Fitting a minibinder to a helical face of a Pseudomonas LprI-like protein

The site on this Pseudomonas protein, a lysozyme inhibitor LprI-like N-terminal domain-containing protein, poses a problem of mixed chemistry. Its helices present a tyrosine, a methionine and an isoleucine among amides, acids and basic side chains, so a binder must cover nonpolar surface while accommodating polar groups close by. Every structure and outcome here comes from computation rather than measurement.

Target sequence: MCKPLLTAALLSLCAAQATLASAEGSTSTSDYSSAYSTCMDSNSSTTGMVSCAAAETKRQDARLNANYQAGMKTLEGDKRTALRDAQRLWIQFRDADCAIEAGLTGGTLDRINAQMCLLKATKVRADTLAVRFQPQDL

Starting binder, 66 residues: MTDDEVVERVKAIFGPSMYTSEAGVLLDEIAEKFGADPTDPDALARALDRFVREYPDAVRAYRASR

The binder starts with its second helix lying across the site, from the target's Asp61 to its Arg84 and Arg88. Each mutant is compared with its parent, the best design up to that point.

We begin with leucine in place of the binder's Tyr19 and isoleucine in place of Thr39, and predicted binding improves. Both are loop positions. The tyrosine lay against the target's Thr57, Lys58, Asp61 and Arg94, whereas leucine keeps only Asp61. At 39, where threonine made no lasting contact, isoleucine reaches the target's Met72 and Lys73. The binder shifts, bringing its Pro38 onto Met72 and its Asp3 to Lys73, while its Tyr62 and Arg66 lose their partners. New nonpolar contact may help, but the substitutions cannot be credited separately. Both are carried forward.

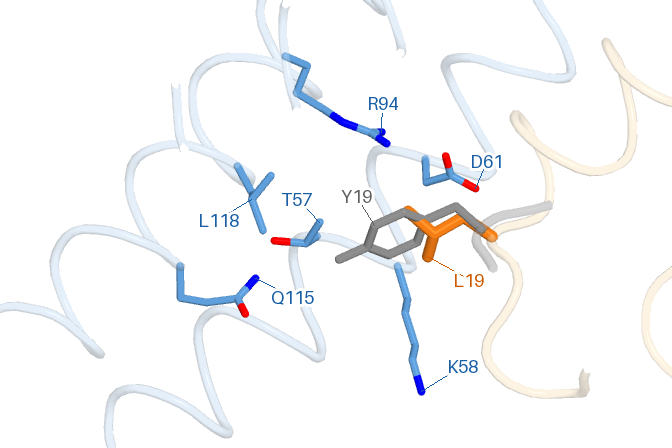
Leucine (new, orange) replaces Tyr19 (old, gray) near the target's Thr57, Lys58, Asp61 and Arg94 (blue). These views use one predicted model apiece and draw its polar contacts as dashes; only those that persist from model to model count as bonds in the text.

With serine in place of Gly24, in the second helix, predicted affinity rises. Glycine only grazed the target's Asn65, Tyr68 and Gln69. Serine hydrogen-bonds to both amides and rests against the tyrosine, so a small polar group seems to fill space that glycine left empty. This mutant becomes the parent.

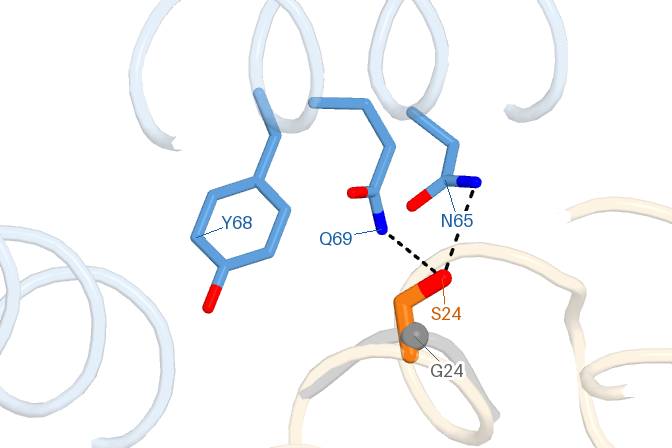
Serine replaces Gly24 beside the target's Asn65, Tyr68 and Gln69.

When proline is modelled in place of Asp28, the complex is destabilized. Contact with the target's Arg84 survives, but the hydrogen bond to Tyr68 goes. Proline also lacks the backbone NH a helix needs, so distortion may add to the cost. Asp28 stays.

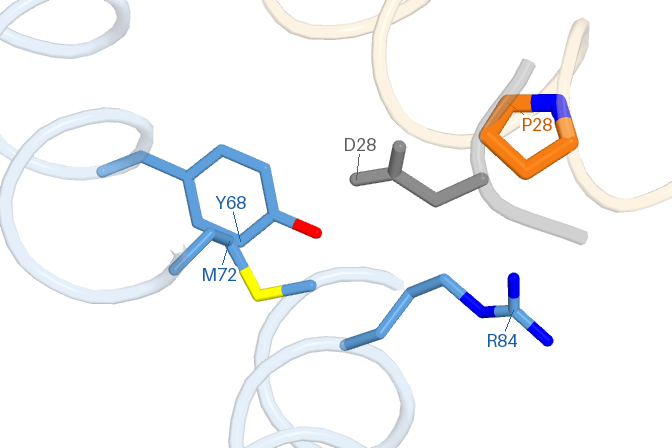
Proline replaces Asp28 near the target's Tyr68, Met72 and Arg84.

Now for arginine in place of Glu32 together with leucine in place of Ile39: predicted binding gets worse. Glu32, on the second helix, formed a salt bridge with the target's Arg84. Arginine finds the target's Asp85 instead, but sets a positive charge beside Arg84. Leucine touches Met72 and Arg80 as well as Lys73. Repulsion is a plausible cause, though the pairing leaves it unproven, and neither substitution is kept.

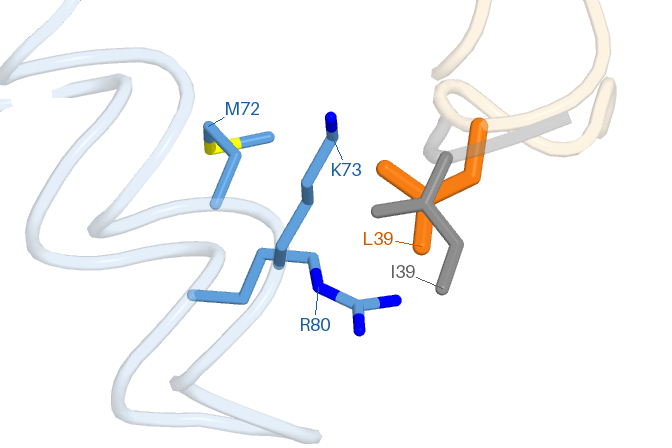
Leucine replaces Ile39 near the target's Met72, Lys73 and Arg80.

The mutant with glutamate in place of Val25 is predicted to be far inferior to its parent. From the middle of the second helix, both side chains lie against the target's Gln87, Arg88 and Ile91. Glutamate gains no salt bridge there, so it probably pays to bury a charge on surface that valine covers cheaply.

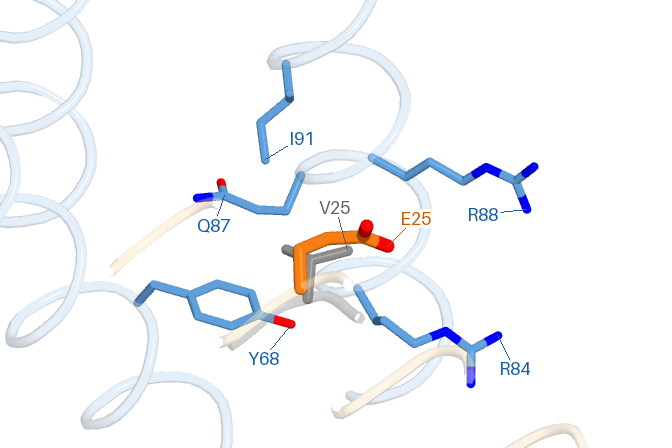
Glutamate replaces Val25 by the target's Gln87, Arg88 and Ile91.

Next is aspartate in place of Thr20, and computed binding improves. Near the start of the second helix, either residue makes a backbone hydrogen bond to the target's Asp61 and touches Asn65. The binder's Ser21 gains contact with Asn65, but Ser24 loses its bond to Gln69, and the new carboxylate sits close to that of Asp61. These contacts do not explain the gain, although aspartate often stabilizes a helix's first turn. This mutant is the new parent.

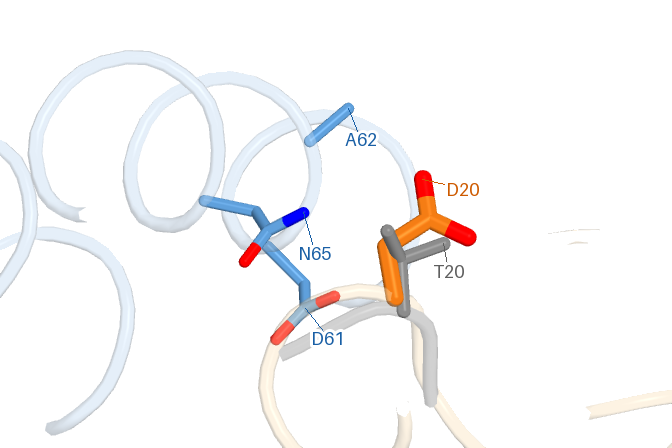
Aspartate replaces Thr20 near the target's Asp61, Ala62 and Asn65.

With asparagine in place of Asp20 and proline in place of Glu29, predicted affinity falls sharply. Asparagine preserves the contacts at 20 and removes the like-charge pairing. Proline gives up Glu29's salt bridge to the target's Arg88 and its contact with Arg84, and may bend the second helix. I suspect the proline, but this mutant cannot separate the two.

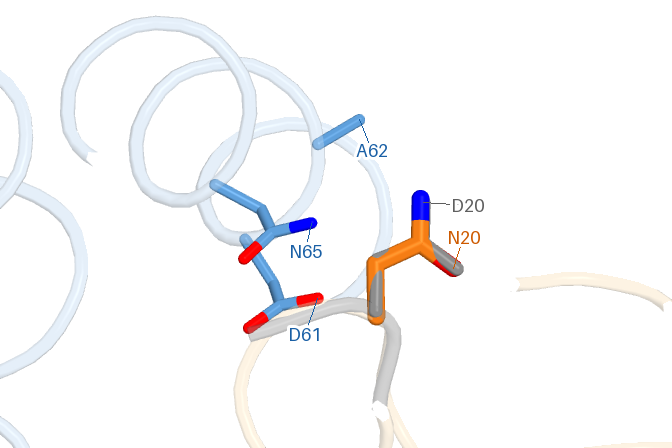
Asparagine replaces Asp20 near the target's Asp61, Ala62 and Asn65.

Modelling aspartate in place of Leu19 destabilizes the complex. Leucine simply leaned on the target's Asp61, while aspartate brings another negative charge up to it. The new residue also forms a salt bridge with Arg94, but the binder's Glu22 loses its own, pairing with Arg88 instead. Crowding acids here apparently costs more than it returns, and Leu19 remains.

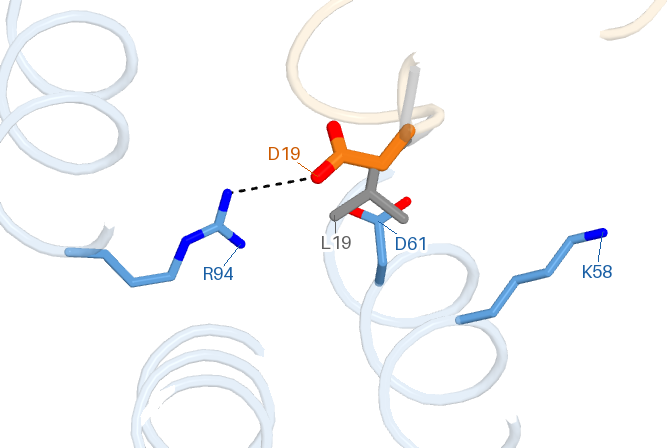
Aspartate replaces Leu19 near the target's Lys58, Asp61 and Arg94.

As for arginine in place of Ser21, predicted binding gets much worse. Serine, early in the second helix, hydrogen-bonds to the target's Asp61 through both backbone and side chain, and touches Asn65. The mutant cannot be placed reliably, so its contacts are unknown. Presumably arginine is too bulky for this spot, however attractive its charge looks beside an aspartate.

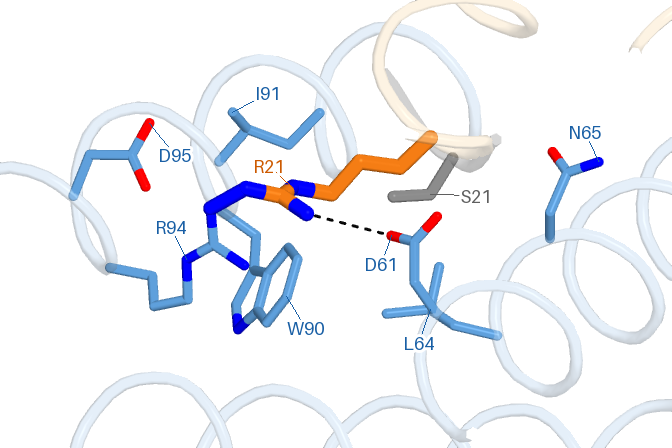
Arginine replaces Ser21 near the target's Asp61, Leu64, Asn65 and Trp90.

The mutant with methionine in place of Asp3 is essentially indistinguishable from the parent in predicted binding. This first-helix residue trades a salt bridge with the target's Lys73 for contact with Gln69. Either the exchange is even or neither contact matters much, and Asp3 is retained.

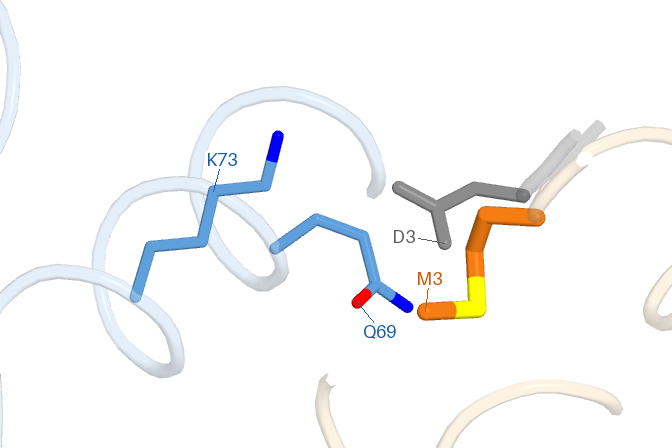
Methionine replaces Asp3 near the target's Gln69 and Lys73.

Glutamine in place of Asp3 leaves computed binding about unchanged. It too gives up Lys73, and it hydrogen-bonds to Gln69. As with methionine, the binder's Ser24 regains Gln69 and its Asp37 pairs with the target's Arg80, which may offset the loss. The parent stands.

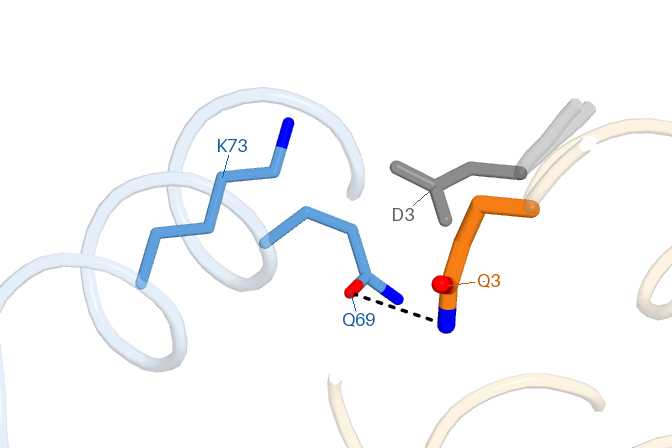
Glutamine replaces Asp3 near the target's Gln69 and Lys73.

With asparagine in place of Glu29, predicted affinity drops. The shorter, neutral side chain hydrogen-bonds to the target's Arg84 but loses the salt bridge to Arg88. With this substitution made alone, we can infer that glutamate's charge, its reach or both suit this pair of arginines.

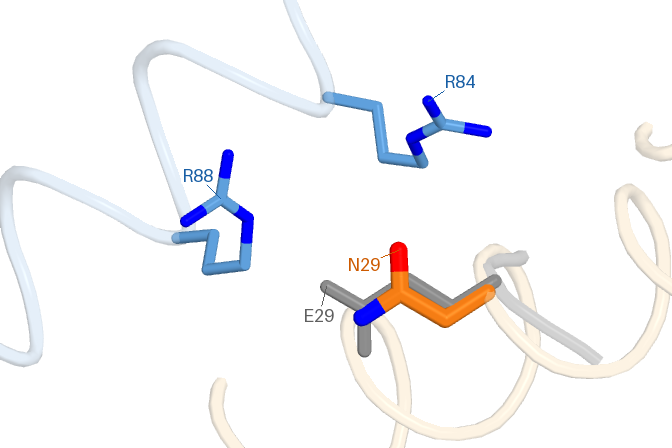
Asparagine replaces Glu29 near the target's Arg84 and Arg88.

When alanine takes the place of Glu22, the modelled complex is less stable. In the parent, this second-helix glutamate lies against the target's Ile91 and forms a salt bridge with Arg94, at the price of approaching Asp95. Alanine merely brushes Ile91. The lost interactions seem to outweigh any relief from repulsion.

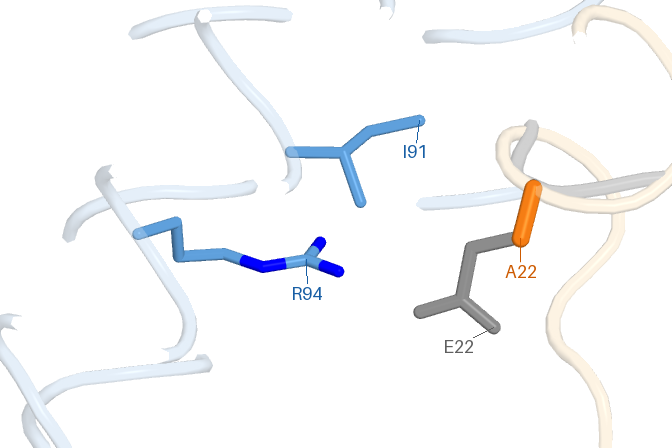
Alanine replaces Glu22 near the target's Ile91 and Arg94.

Turning to tyrosine in place of both Leu19 and Val25, predicted binding gets worse. Tyr19 recovers the target's Thr57 and Lys58, and Tyr25 adds Arg84 to valine's partners. Meanwhile the binder's Glu22 comes off Ile91 and its Ile39 off Arg80. The rings may disturb the fit around them, though neither can be singled out.

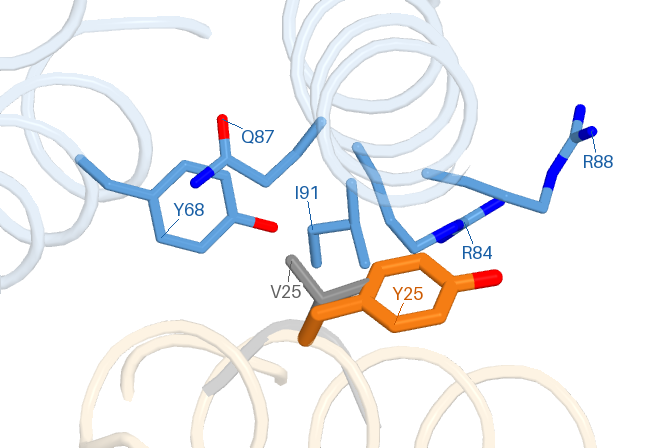
Tyrosine replaces Val25 among the target's Arg84, Gln87, Arg88 and Ile91.

The mutant with histidine in place of Asp20 and tryptophan in place of Val25 is predicted to bind far more weakly than the parent. Histidine keeps the backbone bond to the target's Asp61 but leaves Asn65. Tryptophan retains valine's partners and hydrogen-bonds to the backbone of Arg84, yet the binder's Ser24 separates from Tyr68 and its Asp28 no longer rests on Arg84. The indole may wedge the helix away, but histidine could share the blame.

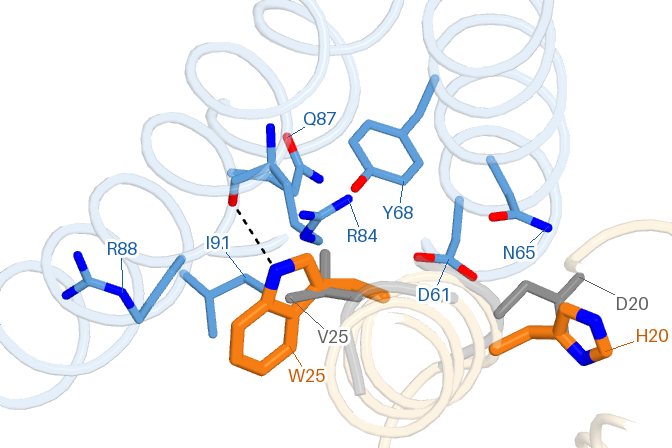
Tryptophan replaces Val25 and histidine replaces Asp20, with the target's Asp61, Asn65, Tyr68, Arg84, Arg88 and Ile91 shown.

For glutamate in place of Asp3, predicted binding stays about where it was. The longer acid keeps the salt bridge to the target's Lys73 and also touches Gln69. Position 3 appears tolerant of charge and length alike, and the parent is unchanged.

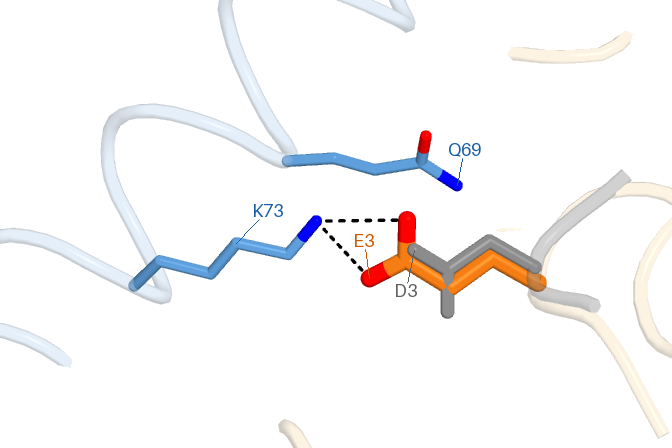
Glutamate replaces Asp3 near the target's Gln69 and Lys73.

With histidine in place of Val25 and isoleucine in place of Glu29, computed affinity falls steeply. Histidine stays against the target's Arg88 and Ile91 but loses Gln87, while isoleucine holds neither of the arginines that glutamate engaged. Both positions suffered under single substitutions, so either or both could be responsible.

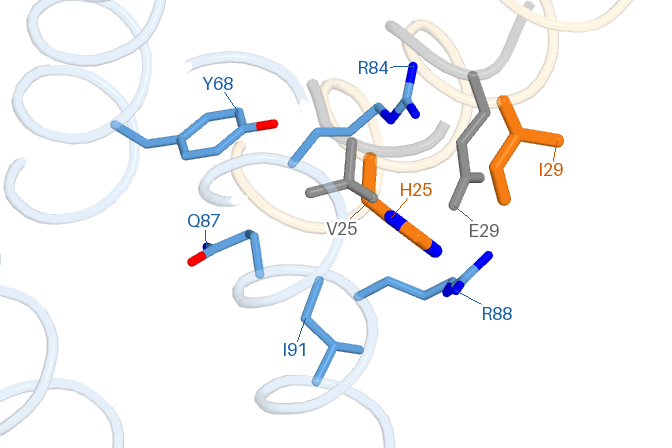
Histidine replaces Val25 and isoleucine replaces Glu29 near the target's Arg84, Gln87, Arg88 and Ile91.

The best design overall is therefore the parent carrying Leu19, Asp20, Ser24 and Ile39. Its interface is modelled with confidence, and it is predicted to bind far better than the starting binder.

Final sequence: MTDDEVVERVKAIFGPSMLDSEASVLLDEIAEKFGADPIDPDALARALDRFVREYPDAVRAYRASR

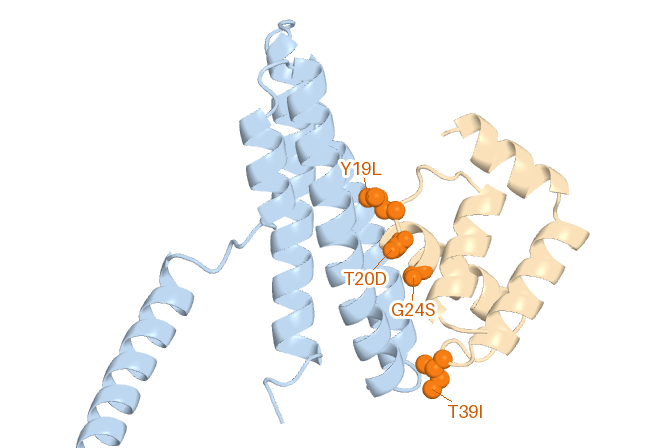
The final complex, with the target pale blue, the binder pale orange and the side chains that differ from the start as orange spheres.

Against this target, the predictions favor a binder whose second helix carries the interface with small residues along its closest approach: serine at 21 for the target's Asp61, serine at 24 for Asn65 and Tyr68, and compact, nonpolar valine at 25 for Gln87, Arg88 and Ile91. Around these they favor acids, with Glu22 meeting Arg94, Asp28 bonding to Tyr68, Glu29 meeting Arg88 and, less certainly, Glu32 meeting Arg84. Aspartate is preferred to threonine at 20, for reasons the contacts leave open. In the loops, leucine at 19 and isoleucine at 39, the latter against Met72, Lys73 and Arg80, are favored as a pair, while position 3 accepts varied side chains. The things to avoid are an acid at 19 or 25, a long basic side chain at 21, shortened neutral residues at 22 or 29, proline within the second helix and, on the evidence of double mutants only, rings at 25 or a positive charge at 32.